An arginine stood out on the target surface, a long, positively charged side chain among mostly uncharged helical residues. The target was Prp, a ribosomal processing cysteine protease from Mycoplasmatota, and the starting design was a 71-residue minibinder with two helices. Every structure and binding outcome here came from computation, not experiment.

Target sequence: MIKYHVRKDQAITEVKVSGHANYAKHGEDIVCAAVSTATILTYNALERMGFKDNLNVSVSDGFFHLEVLKPNEFLGYLLDNLEDTLHQLELQYPKYIKYQKEG

Starting binder: DDDDDDLDDEEIDELAELFAQIISNMVRLLQKMMKNSKADDEEAKKRIKSLGEVIEDAARTLLRILKRRFQ

In silico complex, binder last:
Amino acid sequence: MIKYHVRKDQAITEVKVSGHANYAKHGEDIVCAAVSTATILTYNALERMGFKDNLNVSVSDGFFHLEVLKPNEFLGYLLDNLEDTLHQLELQYPKYIKYQKEG
Amino acid sequence: DDDDDDLDDEEIDELAELFAQIISNMVRLLQKMMKNSKADDEEAKKRIKSLGEVIEDAARTLLRILKRRFQ
């Protein structure tokens, strides 16, 4: 089960995604690949845009954690896009990906 | 490789479709950034160009997936 969480204070301040390296079933491995692609492309775009110092990012196999240290309008657009992509995947594959409410 | 090749043609097609959805969503973002940016905003132009490069790289990867399917 892939889990994702987004924290907001008017704009996204934190994104967590986990479990996207768990390939127990065929349907799960396709969704895991899609989630991994979405997070990696978003991070690559953020880095190319010069937001490396605006962010605190931890990336490993099946784990993506991003915190916003210095907000920016375009940074916000990219994170909103990532949230929308994860939500679209959740609607298509509710058995394999789910929003995790913070506790 | 042979031990881990669980993706058949149908699964490759599904992966390519999901990859295309991700690219499409980034193209929509690119269009939004272009509409919201002033013509003389050089930082916005650089950031729009950077997103375009990421989209291009993703499209090249999608093309490789599709070529594998039809070879």

That arginine, Arg48, formed salt bridges with Glu53 and Asp57 on the binder's second helix. The first helix ran from the target's His26 and Ile30, past Ala34 and Leu41, to Phe74 and Tyr77.

## Variant 1: positions 7, 11 and 26

Mutating leucine 7 to glutamate, glutamate 11 to leucine and methionine 26 to arginine was predicted to weaken affinity sharply, and no reliable pose emerged. Binder Glu11 had hydrogen-bonded to the target's His26, and Met26 had rested on its Leu41. Forcing a charge against that leucine was a plausible cause, though the mutations were not tested separately.

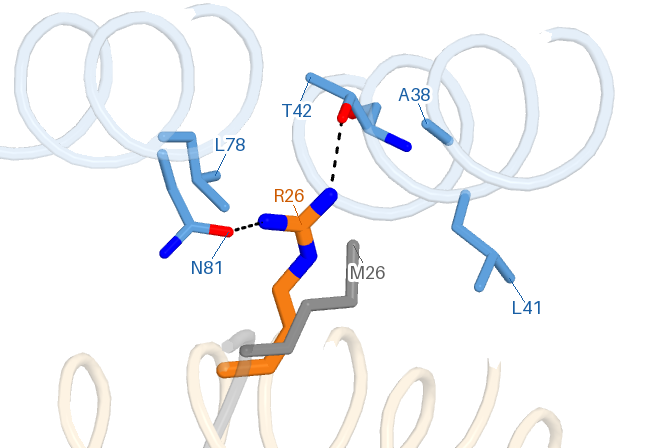
Methionine 26 to arginine near target Ala38, Leu41 and Leu78, with the old side chain gray, the new one orange and target residues blue. The close-ups each come from a single predicted structure, whose polar contacts are dashed; some don't hold up in repeat predictions, and the text doesn't count them.

## Variant 2: positions 29 and 51

With leucine 29 to valine and leucine 51 to aspartate, the modelled hold on the target loosened greatly, leaving the binder's placement uncertain. Leu29 had touched target Tyr77, Leu78 and Asn81, while Leu51 had met target Met49. Valine has less reach and aspartate is costly to bury, so either could have spoiled the packing.

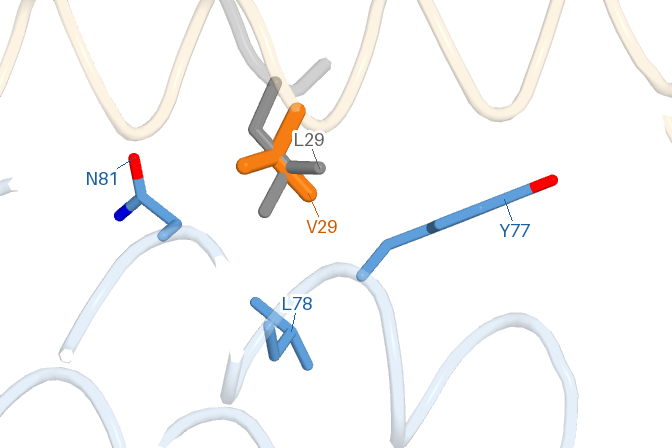
Leucine 29 to valine beside target Tyr77, Leu78 and Asn81.

## Variant 3: positions 18 and 53

The variant carrying leucine 18 to tyrosine and glutamate 53 to arginine was predicted to bind far less tightly than the current lead, still the starting design. It had no dependable pose. Tyrosine may have crowded the space Leu18 occupied by target Ala34 and Tyr93, while arginine put a like charge where Glu53 had paired with target Arg48.

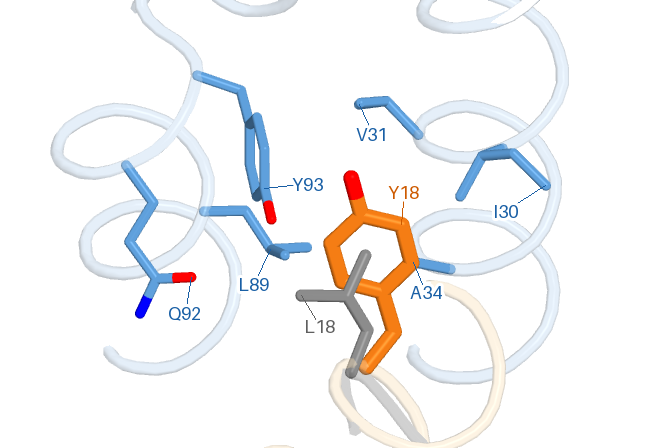
Leucine 18 to tyrosine among target Ile30, Ala34, Leu89 and Tyr93.

## Variant 4: positions 44 and 47

Changing alanine 44 to glycine and arginine 47 to tyrosine improved predicted affinity, making this the current lead. Tyr47 met the same target residues as the arginine had, Met49, Phe51 and Phe74, and an aromatic ring probably suited that greasy patch better. Gly44 only grazed Phe74, though its share of the result was unknown. Elsewhere, binder Asn25 traded a hydrogen bond to target Asn81 for one to Gln88, and Glu11 lost touch with target His26.

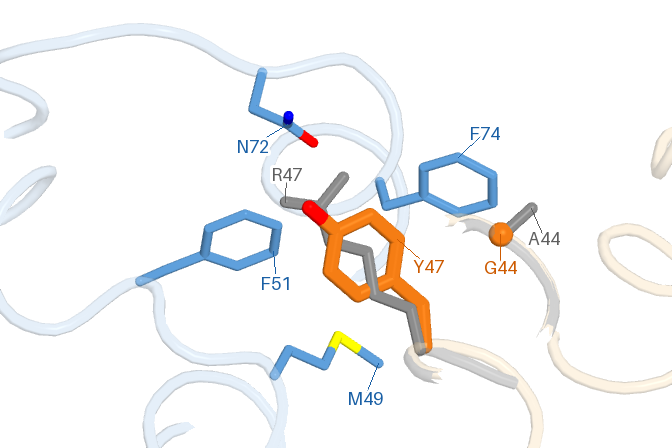
Arginine 47 to tyrosine and alanine 44 to glycine near target Met49, Phe51 and Phe74.

## Variant 5: positions 18 and 25

With leucine 18 to lysine and asparagine 25 to aspartate, the computed hold became much looser, and the complex could not be placed with confidence. Lysine brought a charge to a packing position against target Ala34 and Tyr93. Asn25 had hydrogen-bonded to target Thr85 and Gln88, and aspartate lacks its side-chain donor.

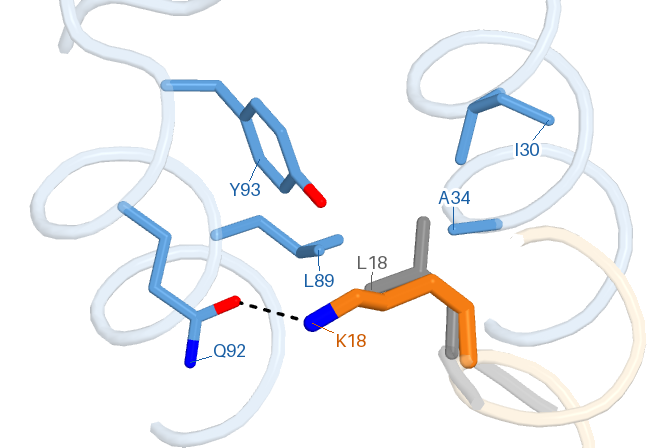
Leucine 18 to lysine near target Ala34, Leu89 and Tyr93.

## Variant 6: positions 22 and 26

The isoleucine 22 to threonine and methionine 26 to valine variant was expected to bind much more weakly than the current lead, with no trustworthy pose. Ile22 had covered target Ala34, Thr37 and Ala38, and Met26 had reached Leu41. Both replacements were smaller, which probably left the middle of the interface underfilled.

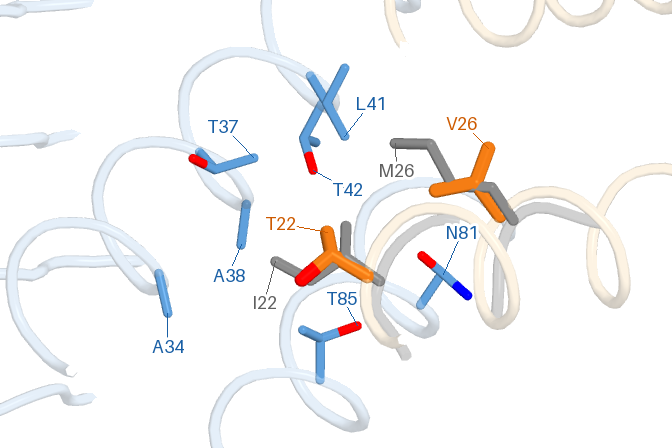
Isoleucine 22 to threonine and methionine 26 to valine facing target Ala34, Thr37, Ala38 and Leu41.

## Variant 7: position 11

Mutating glutamate 11 to valine left predicted affinity about where it was. Valine kept the contact with target Ile30 and added one with His26, suggesting that this position did not need an acid. The mutation was not carried forward.

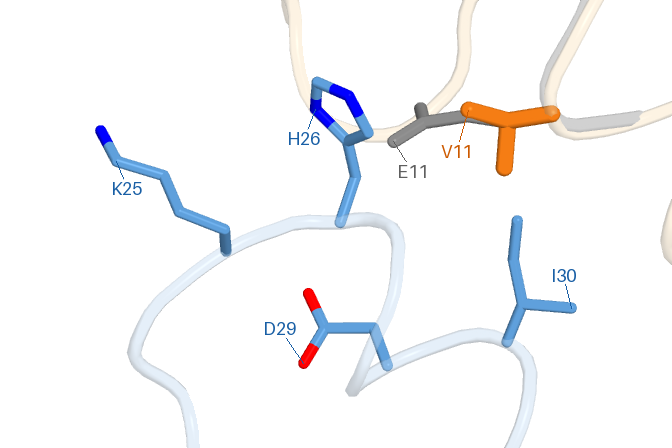
Glutamate 11 to valine beside target His26 and Ile30.

## Variant 8: position 7

With leucine 7 to tyrosine, the predicted hold tightened greatly, and this became the current lead. Leu7, in the loop before the first helix, had made no lasting contact, whereas tyrosine lay against target Asp29. Binder Val54 also picked up contact with target Arg48. The longer side chain may have extended the interface, although these modest additions hardly explained so large a gain.

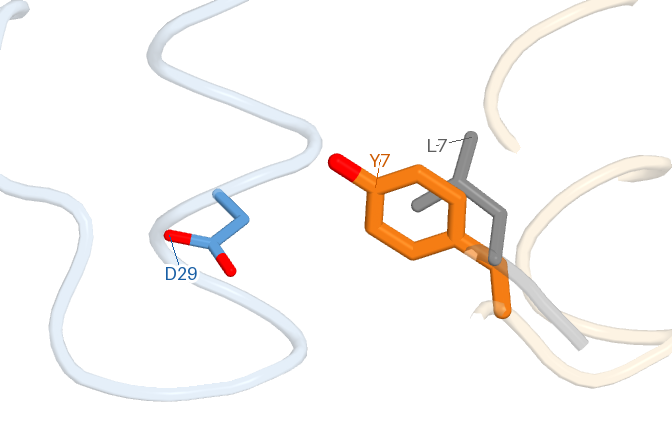
Leucine 7 to tyrosine next to target Asp29.

## Variant 9: positions 19, 29 and 47

The variant combining phenylalanine 19 to serine, leucine 29 to tryptophan and tyrosine 47 to methionine was predicted to bind far less tightly than the current lead. No convincing pose was found. Serine offered little to cover target Thr37, tryptophan may have been too bulky beside target Tyr77 and Leu78, and methionine removed the ring next to target Phe51 and Phe74.

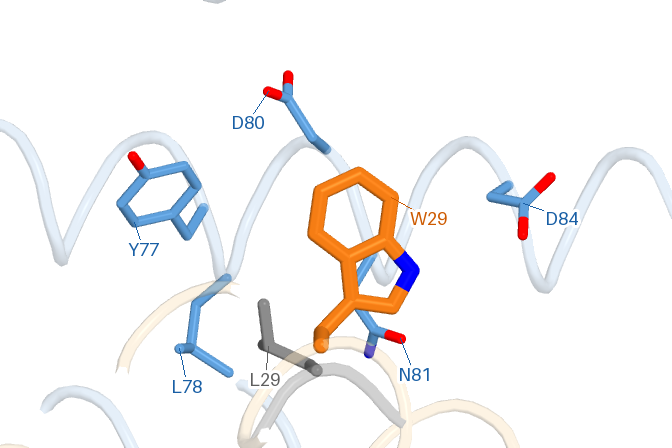
Leucine 29 to tryptophan near target Tyr77, Leu78 and Asn81.

## Variant 10: positions 15, 29 and 47

Changing leucine 15 to tryptophan, leucine 29 to lysine and tyrosine 47 to serine cut predicted affinity severely and left the pose unresolved. The mutations added bulk by target Ile30, put a charge by Tyr77 and Leu78, and withdrew the ring from Met49, Phe51 and Phe74. Any of these could have been responsible.

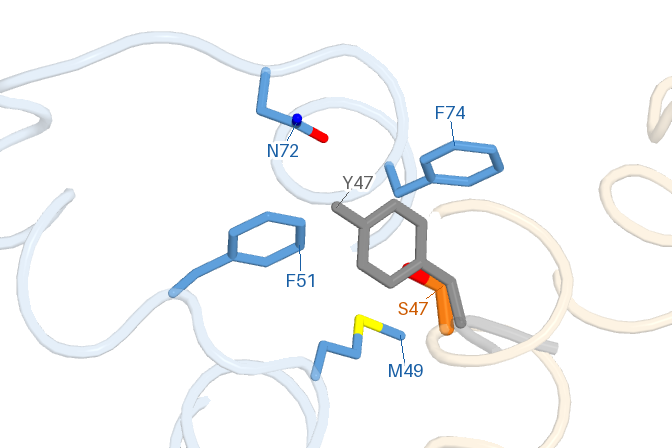
Tyrosine 47 to serine opposite target Met49, Phe51 and Phe74.

## Variant 11: positions 8, 19 and 27

With aspartate 8 to serine, phenylalanine 19 to leucine and valine 27 to isoleucine, the modelled hold was essentially unchanged, and the current lead stayed. Leu19 touched target Thr37 as phenylalanine had, so a ring seemed unnecessary there. Positions 8 and 27 made no consistent target contact before or after.

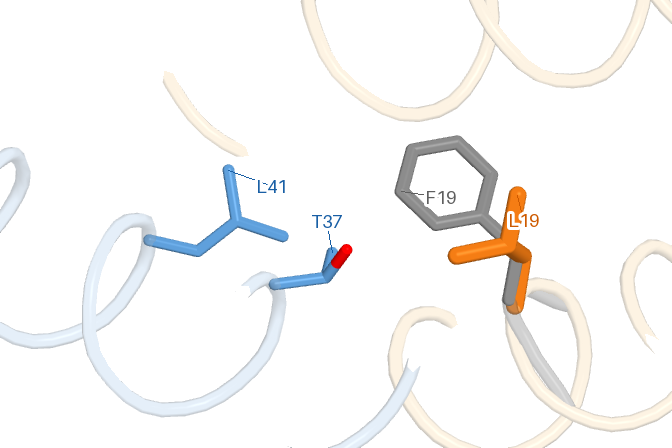
Phenylalanine 19 to leucine by target Thr37 and Leu41.

## Variant 12: position 18

The leucine 18 to phenylalanine variant was predicted to bind far less tightly than the current lead. The ring kept leucine's contacts with target Ala34, Leu89 and Tyr93 and added Ile30. Binder Asn25 gained hydrogen bonds to target Asn81 and Asp84, while Glu14 stopped packing against Tyr93. The contacts alone did not explain the drop. Since the tyrosine and lysine variants also fared badly, I inferred a snug hydrophobic site that suited leucine's size and shape.

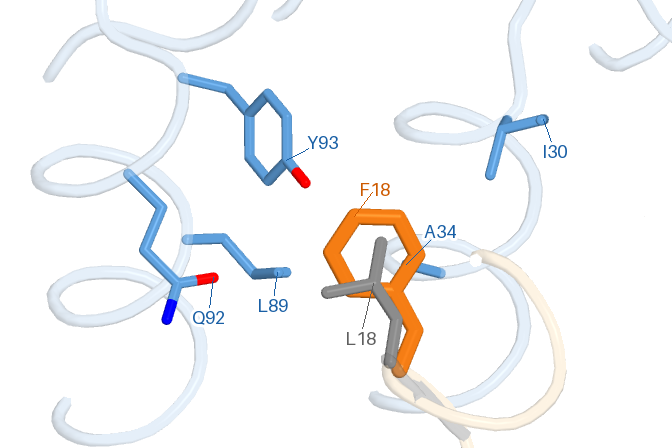
Leucine 18 to phenylalanine among target Ile30, Ala34, Leu89 and Tyr93.

## Variant 13: positions 21, 36 and 50

Mutating glutamine 21 to methionine, asparagine 36 to valine and serine 50 to alanine raised predicted affinity, and all three passed into the new current lead. Met21 exchanged a hydrogen bond to target Gln92 for packing against Gln88 and Leu89. Val36 met target Phe74 and Tyr77, where asparagine had no longer made steady contact. Ala50 stayed against target Arg48 and Met49 without serine's hydrogen bond to the Arg48 backbone.

Binder Met33 also gained contact with target Met49, while Val54 lost Arg48. Added nonpolar contact probably outweighed the lost hydrogen bonds, but no single mutation could be credited.

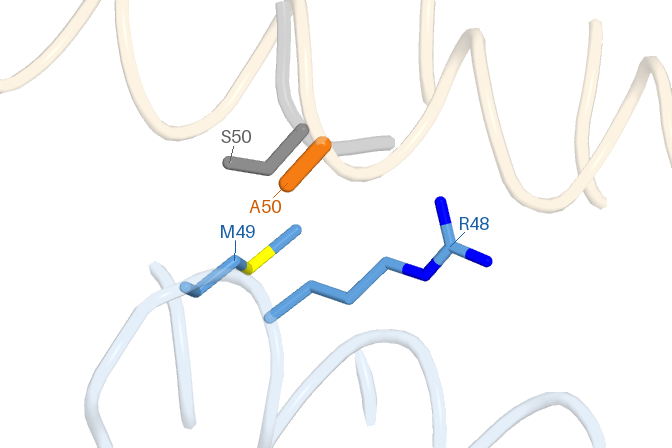
Serine 50 to alanine against target Arg48 and Met49.

## Variant 14: positions 14, 26 and 60

With glutamate 14 to arginine, methionine 26 to leucine and arginine 60 to alanine, the computed hold stayed about the same, so none was kept. Arg14 still touched target Ile30 but lost glutamate's packing and hydrogen bond with Tyr93. Leu26 preserved the contact with target Leu41, apparently an adequate substitute for methionine. Position 60 remained off the interface.

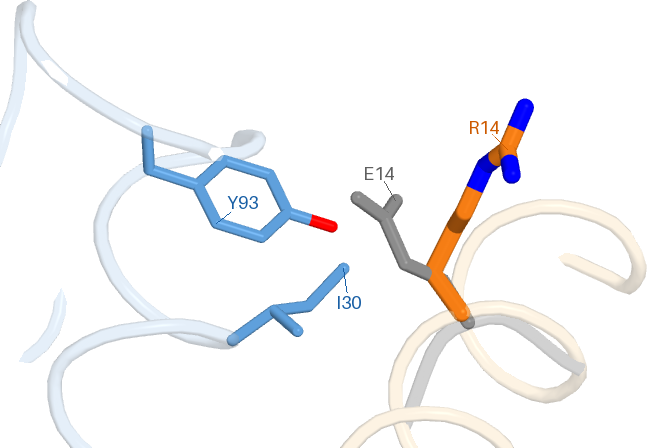
Glutamate 14 to arginine near target Ile30 and Tyr93.

## Variant 15: positions 7 and 14

The tyrosine 7 to leucine and glutamate 14 to arginine variant was expected to bind about as tightly as the current lead, which was retained. Tyr7 had by then been resting on target His26, and leucine lost that contact. Arg14 only brushed target Ile30 and Tyr93, while Val54 regained Arg48. The contacts did not explain why undoing an earlier large gain cost so little, and tyrosine's benefit may have depended on the surrounding sequence.

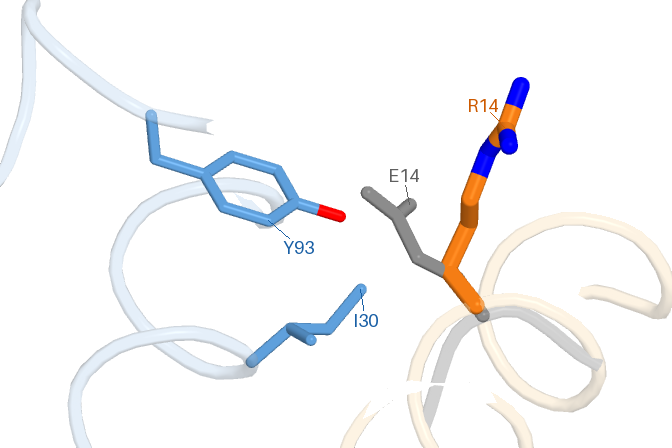
Glutamate 14 to arginine, shown with target Ile30 and Tyr93.

## Variant 16: position 3

Changing aspartate 3 to phenylalanine had no appreciable effect on predicted affinity and was not adopted. Neither side chain engaged the target steadily from this loop position, so the ring presumably had nothing to pack against.

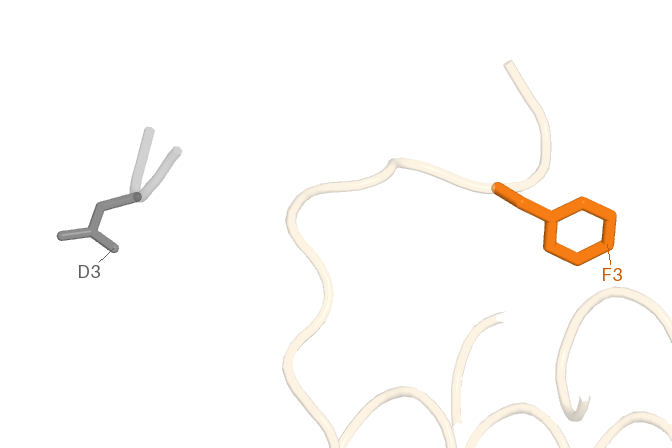
Aspartate 3 to phenylalanine, with the old binder laid onto the new pose and no target residue close enough to draw.

## Variant 17: positions 3, 10 and 57

With aspartate 3 to phenylalanine, glutamate 10 to aspartate and aspartate 57 to glutamate, the predicted hold barely moved, and the current lead stood. Positions 3 and 10 had no lasting target contacts. Glu57 kept the salt bridge to target Arg48, suggesting that either acid could reach it.

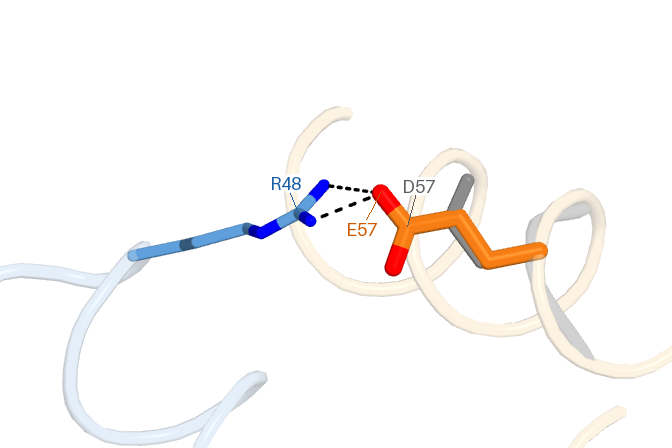
Aspartate 57 to glutamate beside target Arg48.

## What the predictions favored

The best design was variant 13, which carried Tyr7, Met21, Val36, Gly44, Tyr47 and Ala50. It had a confidently modelled interface and was predicted to bind far better than the start.

Final binder: DDDDDDYDDEEIDELAELFAMIISNMVRLLQKMMKVSKADDEEGKKYIKALGEVIEDAARTLLRILKRRFQ

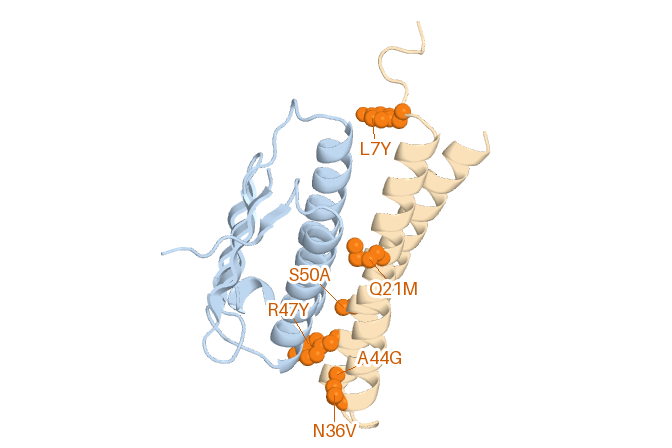
The whole final complex, with the target pale blue, the binder pale orange and side chains that differ from the start as orange spheres.

The predictions favored medium-sized hydrophobic side chains along the binder's first helix: Leu18 against target Ala34, Leu89 and Tyr93, Ile22 over Ala34 to Ala38, methionine or leucine at 26 against Leu41, and Leu29 by Tyr77 and Leu78. Leucine at 18 had the most direct support. Among these residues, Asn25 supplied hydrogen bonds to target Thr85 and Gln88.

Around target Met49, Phe51, Phe74 and Tyr77, the favored designs placed Tyr47, Met33, Val36 and Ala50, with Met21 adding nonpolar contact farther along at Leu89. They kept acids at 53 and 57 for target Arg48. Tyrosine at 7 helped in one setting but appeared dispensable in another, and positions 11 and 14 tolerated substitution.

The clearest thing to avoid was an aromatic ring at 18. Charges at hydrophobic packing positions, shorter side chains at 22, 26 or 29, tryptophan at 15 or 29, loss of the ring at 47 and a positive charge facing Arg48 also accompanied large predicted losses, though always alongside other mutations.